Q: A methionine on one of the target's helices lies against several side chains of a nanobody. The target is a Streptococcus ABC transporter ATP binding protein, and the nanobody is the binder.

Target sequence: MVVLGGQDLIGRSYISLSQGEKQLLLIARSLMEKPELLILDEATSGLDLFARERLLDQIGKITQMNQAPTILYVTHHVEEITAAMDHVLLLKEGQIIAQGPKKEIFQKEVMDRFYPQPVELIELGEDRYFIKVEVRSS

Starting binder: EVQLQASGGGLVQAGGSLRLSCAASRSISGFLPMGWYRQAPGKQRELVASILLDDGTHYPDSVKGRFAISRDNAENTVYLQMNSLKPEDTAVYYCNTYDSDLEEFWGQGTQVTVSS

Here is the predicted structure of the unmutated complex.
């Protein structure tokens, strides 16, 4: 019998990582190539509230790096758009509904054109926003 | 906060081999990538090897098949085995890693010189 004690301190395979750790790994791997553009598409998908906010904070730190890439953050959730993100493009059915500085885009009239039904736009301070759907009584 | 110490460089004849070591001052997270870069005089620093948690590796075409990255988590050390060395591999070699906040840490360079 040939036995070599594999020092597989494998406690952590890719499958055993938390979803937040998986996203960090992918982001760090991309940064090793020193890109000019970093696209983050639904990067918080599957994260609980605390893990999501931690990842958003880490993404914000990327913008502070020397030779930081331009970041294109793609999300369905307005509340994920942090103070580190200053321009917004609203895309619906392949068409640009609006684009520009975040404060010009986050207006009730614009949100009502973007969403399929009326919404309430709530500013949470610190350049964060939340969308509340207006539910019809029936 | 993480200190990386690269070593193992030197002068070697073309066709020879060297093994570089990069020792970390403390345990490194095993899930973030680690890598080796090189910089020749007058050129930009370029990635020559990277390794992931699952021991997945990546190499540019210029070194693929000749260089091999590995790690020993018990020793907190990453290695670069360089075989079939060519004069164009002459450069200062640097190791790097990231912490959980995506801060980048670099080791001191180690000089590799390949003579014809």
């Amino acid at each position: 019998m040939v036995v070599l004690g594999g020092q597989d301190l494998i406690g952590r395979s890719y499958i055993s990582l938390s979803q937040g750790e998986k996203q960090l790994l992918l982001i760090a791997r991309s940064l090793m190539e020193k890109p000019e553009l970093l696209i983050l598409d639904e990067a918080t998908s599957g994260l609980d509230l605390f893990a999501r906010e931690r990842l958003l904070d880490q993404i914000g730190k990327i913008t502070q790096m020397n030779q930081a890439p331009t970041i294109l953050y793609v999300t369905h959730h307005v509340e994920e758009i942090t103070a580190a993100m200053d321009h917004v493009l609203l895309l619906k059915e392949g068409q640009i509904i609006a684009q520009g500085p975040k404060k010009e885009i986050f207006q009730k009239e614009v949100m009502d054109r973007f969403y399929p039904q009326p919404v309430e736009l709530i500013e949470l301070g610190e350049d964060r926003y939340f969308i509340k759907v207006e539910v019809r009584s029936s | 906060e993480v200190q990386l110490q690269a070593s193992g460089g030197g002068l070697v004849q073309a066709g020879g081999s060297l093994r570089l070591s990069c020792a970390a001052s403390r345990s490194i997270s095993g899930f973030l990538p680690m890598g080796w870069y090189r910089q020749a005089p007058g050129k930009q620093r370029e990635l020559v090897a990277s390794i992931l948690l699952d021991d997945g590796t990546h190499y540019p075409d210029s070194v693929k098949g000749r260089f091999a990255i590995s790690r020993d988590n018990a020793e907190n050390t990453v290695y670069l085995q360089m075989n079939s060395l060519k004069p164009e591999d002459t450069a200062v070699y640097y190791c790097n890693t990231y912490d959980s906040d995506l801060e980048e840490f670099w080791g001191q360079g180690t000089q590799v010189t390949v003579s014809s």

How are mutations to this binder judged?

A: Every structure and every effect on binding comes from a computed prediction, and none is measured. Each round is compared with the baseline, the best design so far. Numbering runs sequentially along each chain and follows no antibody scheme.

Q: The first round is S100Y, in CDR3. The serine's backbone hydrogen-bonds to target Gln58. What happens?

A: The mutation is predicted to be harmless but brings no gain, so serine stays. Tyr100 rests against target Leu9 and Glu21, and the binder shifts, trading several other contacts. The gains and losses may cancel.

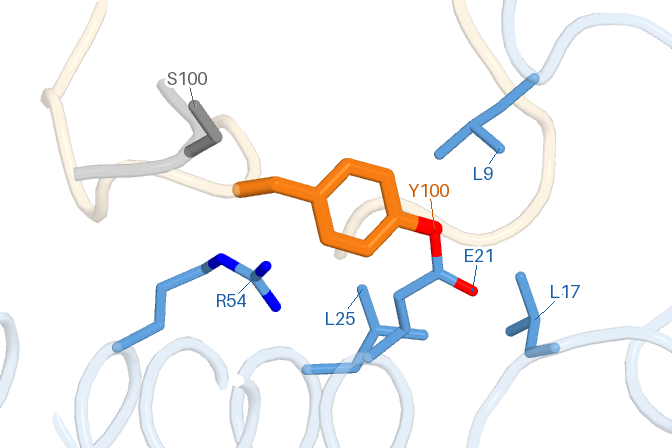
S100Y near target Leu9, Glu21 and Arg54, with the old side chain gray, the new one orange and target residues blue. These views use one predicted model apiece and draw its polar contacts as dashes; some don't hold up in repeat predictions, and the text doesn't count them.

Q: In CDR1, binder Leu32 leans on target Leu24. What about L32Y?

A: It is predicted to be neutral and is not kept. Tyr32 only grazes target Leu25, while a shift in pose lets binder Ser100 hydrogen-bond to target Arg54, perhaps offsetting the lost packing.

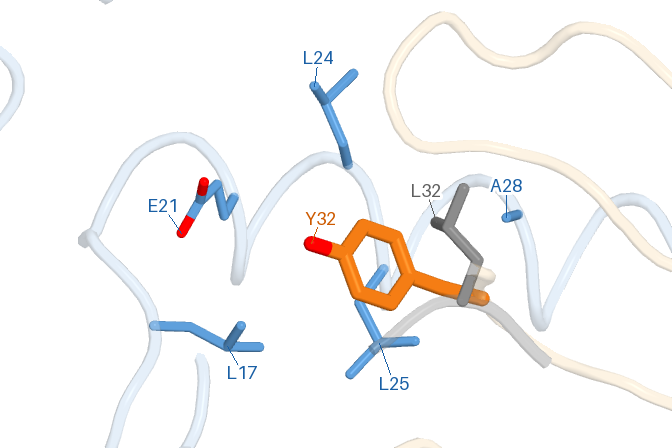
L32Y with target Leu24, Leu25 and Ala28.

Q: Its neighbor Phe31 touches target Leu17, Glu21 and Leu24. How does F31P fare?

A: This one is predicted to be harmful, and phenylalanine remains. The binder can no longer be placed reliably. Proline removes the aromatic ring and restricts the backbone, and either could unsettle CDR1.

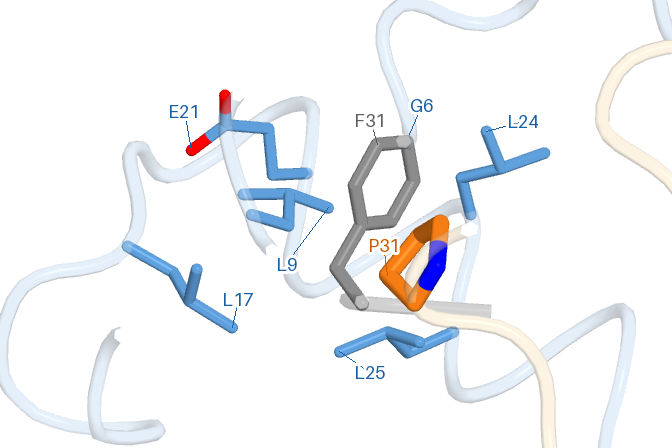
F31P with target Leu17, Glu21 and Leu24.

Q: Ser50 in CDR2 sits against the target's methionine, Met32. What does S50Y do?

A: It is predicted to be very helpful and becomes the baseline. Tyr50 keeps the Met32 contact and also reaches target Arg29, packing against it and forming a hydrogen bond. The ring probably covers nonpolar surface that serine is too short to reach, while still offering a hydroxyl.

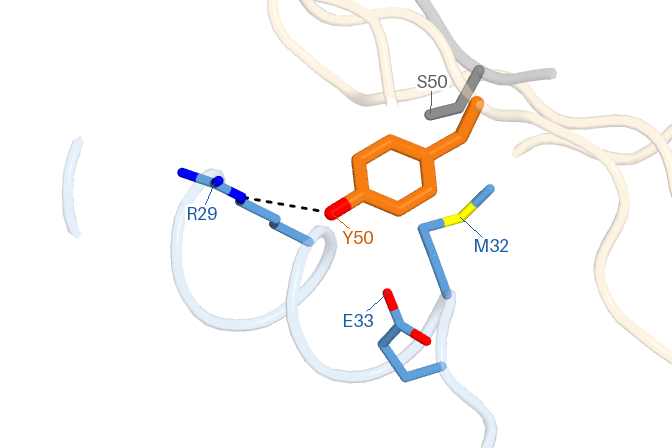
S50Y with target Arg29, Met32 and Glu33.

Q: Y50A then swaps that tyrosine, with its contacts to target Arg29 and Met32, for alanine. What follows?

A: The swap is predicted to be very harmful, so Tyr50 stays. No dependable pose emerges. A methyl group presumably cannot span the two target residues, and it offers no hydrogen bond.

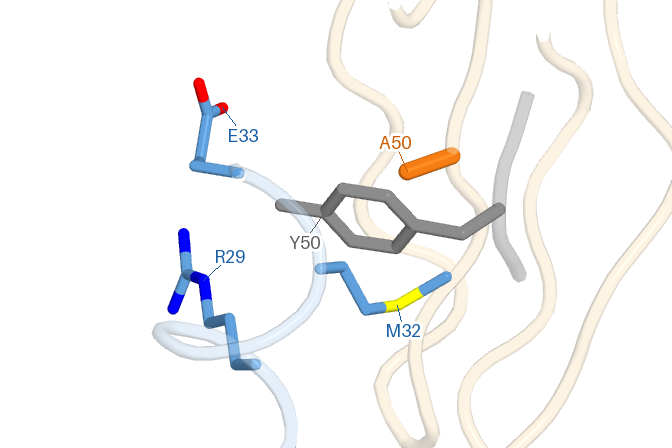
Y50A with target Arg29, Met32 and Glu33.

Q: Glu104 in CDR3 forms a salt bridge with target Lys34. What is the effect of E104L?

A: It is predicted to be harmful and is dropped. Leu104 finds no lasting partner, and binder Trp106 also loses its contact with Lys34. The charge pair may hold the lysine where the tryptophan can meet it.

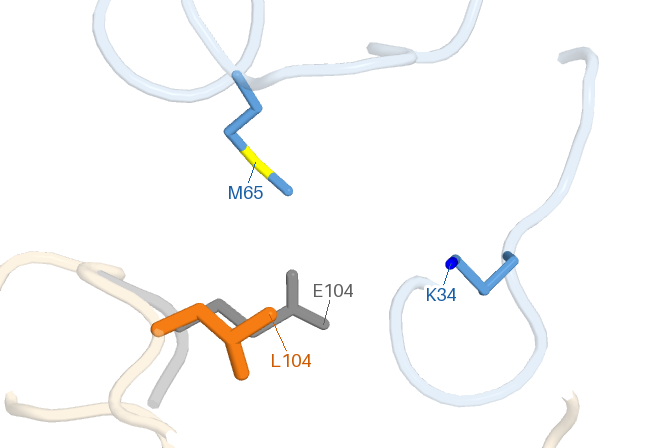
E104L with target Lys34 and Met65.

Q: Binder Tyr98, also in CDR3, lies against target Leu31 and Met32 and hydrogen-bonds to Lys34. And Y98F?

A: Removing the hydroxyl is predicted to be harmless, and the baseline is unchanged. Phe98 touches target Ala28, Leu31, Met32 and Met65, and binder Asp101 gains a salt bridge to target Arg54. The ring seems to matter more than the hydroxyl on this nonpolar patch.

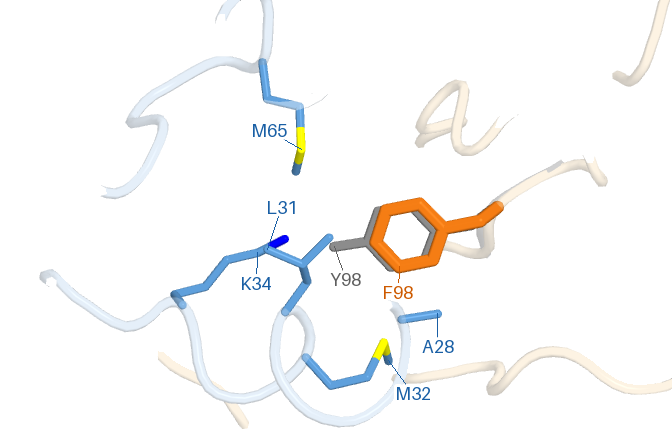
Y98F with target Ala28, Leu31, Met32, Lys34 and Met65.

Q: The next round is F31P/G35D/Y50F/L102I. Binder Phe31 touches target Leu17, Glu21, Leu24 and Leu25, and binder Gly35 skims target Met32. Tyr50 holds target Arg29 and Met32, while Leu102 in CDR3 meets target Leu24, Ala28, Gln58 and Ile62. How does the set do?

A: Together they are predicted to be very harmful, and none is kept. There is no trustworthy pose to interpret. F31P is already unfavorable alone, and a charge beside Met32 or the missing Tyr50 hydroxyl could add to that, but their shares cannot be separated.

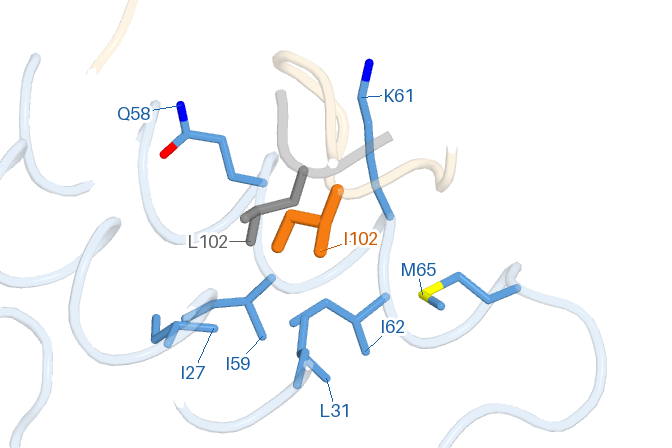
L102I, overlaid on the earlier pose, with target Ile27, Leu31, Gln58 and Ile62.

Q: Ser29 in CDR1 has no consistent contact with the target. Does S29G matter?

A: It is predicted to be neutral, and serine is retained. Glycine finds no steady partner either, which may explain the result, although the pose moves and binder Glu103 pairs with target Lys61.

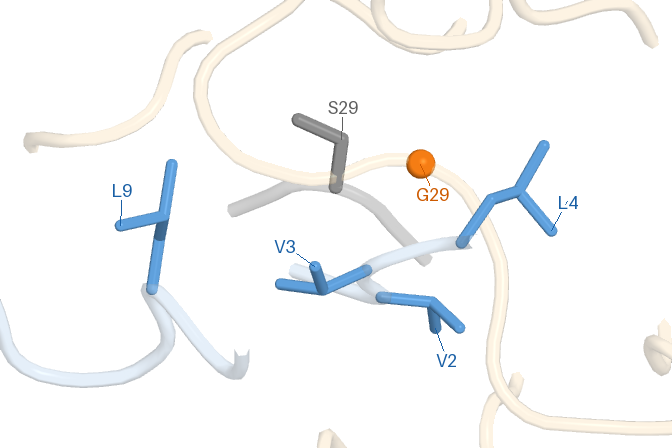
S29G with target Val2, Val3, Leu4 and Leu9.

Q: Y50L puts leucine where the binder's tyrosine meets target Arg29 and Met32. How does that compare?

A: Leucine is predicted to be very harmful and is rejected. The binder's placement becomes uncertain. With serine, alanine and leucine all far behind tyrosine, the position appears to need more than a hydroxyl or nonpolar bulk alone, probably a long, flat ring with a polar tip.

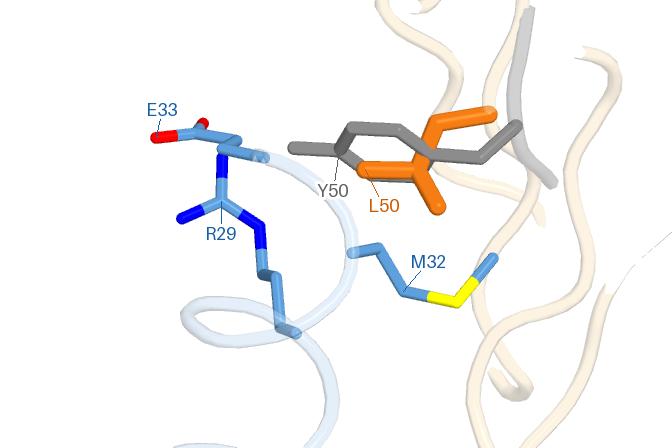
Y50L with target Arg29, Met32 and Glu33.

Q: Leu52 in CDR2 rests on target Arg29. What comes of L52V?

A: Valine is predicted to be helpful and joins Tyr50 in the baseline. It keeps the Arg29 contact and adds target Leu25, which binder Leu53 now touches too. The shorter side chain may let the loop settle against the helix.

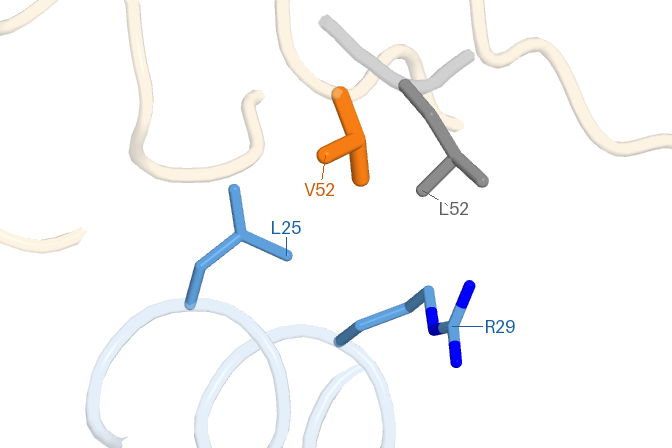
L52V with target Leu25 and Arg29.

Q: Nearby, binder Asp54 just brushes target Arg12. What about D54N?

A: The mutation is predicted to be harmless, without benefit, so aspartate stays. Asn54 makes no stable contact, which suggests that the glancing approach to the arginine contributes little.

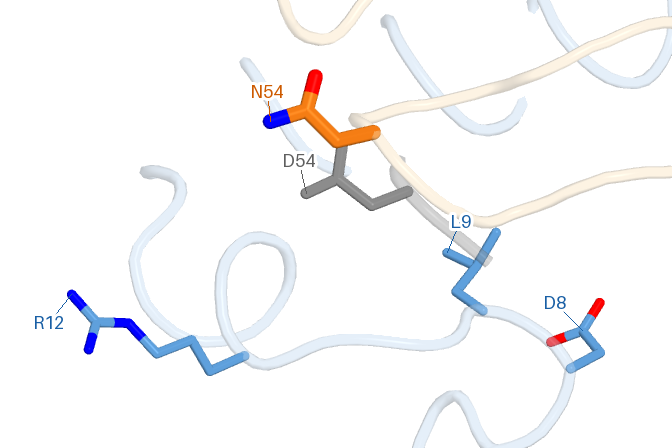
D54N with target Asp8, Leu9 and Arg12.

Q: Now comes P33A/V52M/H58D/Y98F. Pro33 in CDR1 touches target Ala28 and Met32, and Val52 touches target Leu25 and Arg29. His58 in CDR2 hydrogen-bonds to target Glu33, and Tyr98 lies on target Leu31, Met32 and Met65. What is the result?

A: The combination is predicted to be helpful, and all four enter the baseline. Binder Ala33 keeps only target Met32, while Met52 spans target Leu25, Ala28 and Arg29, and Phe98 retains the tyrosine's packing. Binder Leu32 gains target Leu25 and Ala28, and binder Asp54 also meets Leu25, but Phe31 leaves target Leu17, Glu21 and Leu24.

Binder Asp58 lands near target Glu33, a pairing of like charges that should be unfavorable. Better packing around Leu25 and Ala28 may outweigh it, though no single mutation can take the credit.

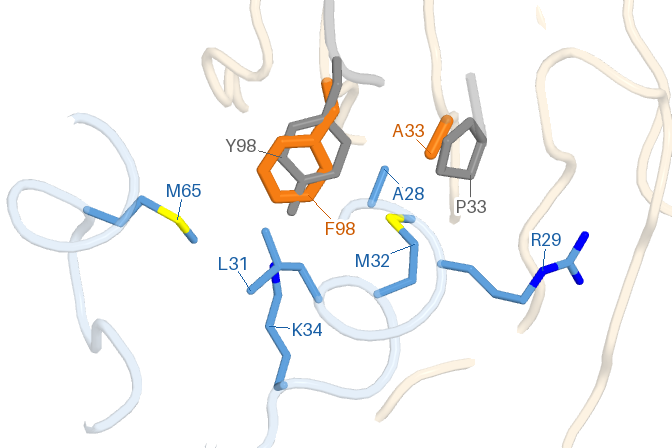
Y98F and P33A with target Ala28, Leu31, Met32 and Met65.

Q: Binder Glu104 still pairs with target Lys34. How does E104I turn out?

A: It is predicted to be harmful, so glutamate remains. Ile104 hardly reaches target Met65. Binder Leu47 gains target Glu33, but Leu102 loses target Leu31 and Trp106 again loses Lys34. Two nonpolar replacements with the same result suggest that the salt bridge matters.

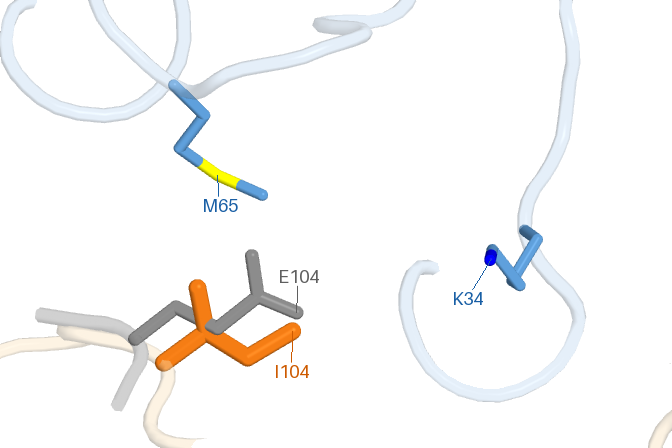
E104I with target Lys34 and Met65.

Q: Next is A33L/G35L/E103D/E104D. Binder Ala33 touches target Met32, which Gly35 grazes, and Glu103 and Glu104 form salt bridges with target Lys61 and Lys34, respectively. What happens here?

A: This set is predicted to be very harmful, and the baseline stands. The binder adopts a different pose, with its Leu33 on target Leu24 and its Leu35 just reaching target Ile62. Asp103 pairs with target Arg54. Asp104 pairs with target Lys61 and hydrogen-bonds to Gln58, but lies near the target's negative Asp57. Added bulk may push the binder off Met32, though the shortened acids could also contribute.

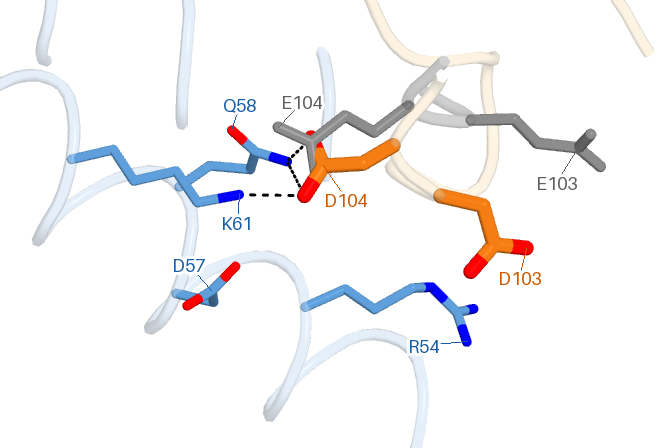
E104D and E103D, with the old binder overlaid on the new pose, beside target Arg54, Asp57, Gln58 and Lys61.

Q: In the baseline, binder Ser100 lightly touches target Leu24 and Gln58. What does S100Q do?

A: Glutamine is predicted to be neutral and is not adopted. It only skims the same residues and target Arg54. As with tyrosine here, a larger side chain seems to offer no net advantage.

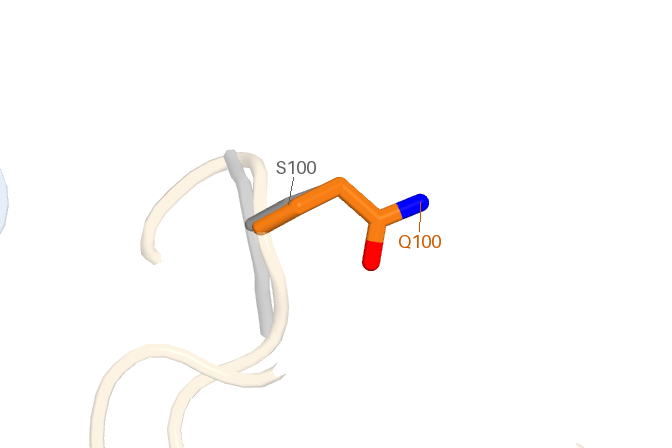
S100Q, with no target residue near enough to be drawn.

Q: And A33M, at the binder alanine that sits against target Met32?

A: It is predicted to be very harmful, so alanine stays. Met33 touches target Ala28, Arg29 and Met32, while binder Met52 loses Ala28. Binder Leu53 gains target Leu17, and binder Asp58 is no longer close to target Glu33. These contacts do not explain so large a loss, though the new methionine may compete with Met52 for space.

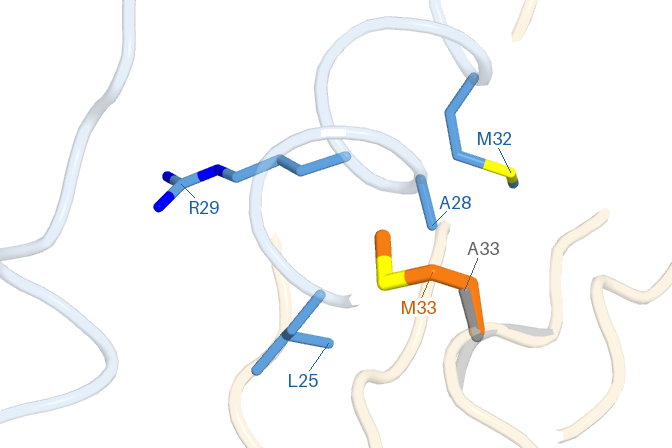
A33M, with the old binder overlaid on the new pose, beside target Leu25, Ala28, Arg29 and Met32.

Q: Which design is best overall?

A: It is the one carrying P33A/S50Y/L52M/H58D/Y98F relative to the start. It is predicted to bind far better than the starting nanobody, with moderate confidence in the modelled interface.

Its sequence: EVQLQASGGGLVQAGGSLRLSCAASRSISGFLAMGWYRQAPGKQRELVAYIMLDDGTDYPDSVKGRFAISRDNAENTVYLQMNSLKPEDTAVYYCNTFDSDLEEFWGQGTQVTVSS

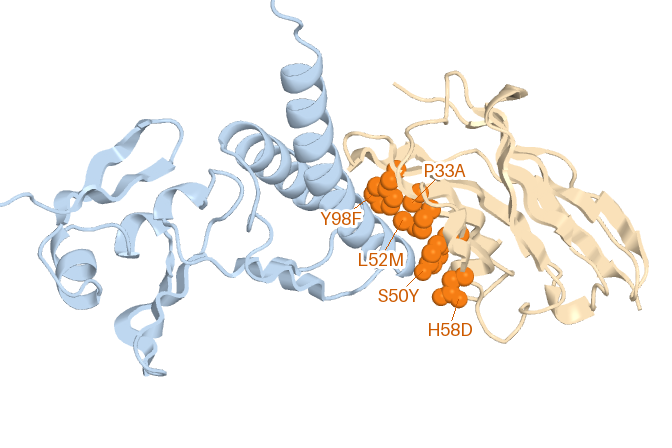
The final complex, with the target pale blue, the binder pale orange and side chains that differ from the start as orange spheres.

Q: What does this target want from a binder?

A: The predictions favor aromatic side chains around target Met32. Binder Tyr50 is the clearest case, covering both Met32 and Arg29, although its hydrogen bond is absent from the final model. Position 98 accepts tyrosine or phenylalanine, and framework Tyr37, never varied, hydrogen-bonds to the Met32 backbone.

They also favor nonpolar cover along target Leu24, Leu25 and Ala28, supplied by binder Leu32, Leu102 and position 52, where valine helps alone and methionine works as part of a combination. Around that patch, acids meet the target's basic residues. Glu104 with Lys34, flanked by binder Trp106, has the best support, while Asp101 with target Arg54 and Glu103 with target Lys61 also appear in the final model.

Binder positions 33 and 35 seem best kept small, though position 35 is only varied in combinations. The predictions argue against proline at 31, a long side chain at 33, small or aliphatic residues at 50, and nonpolar replacements for Glu104.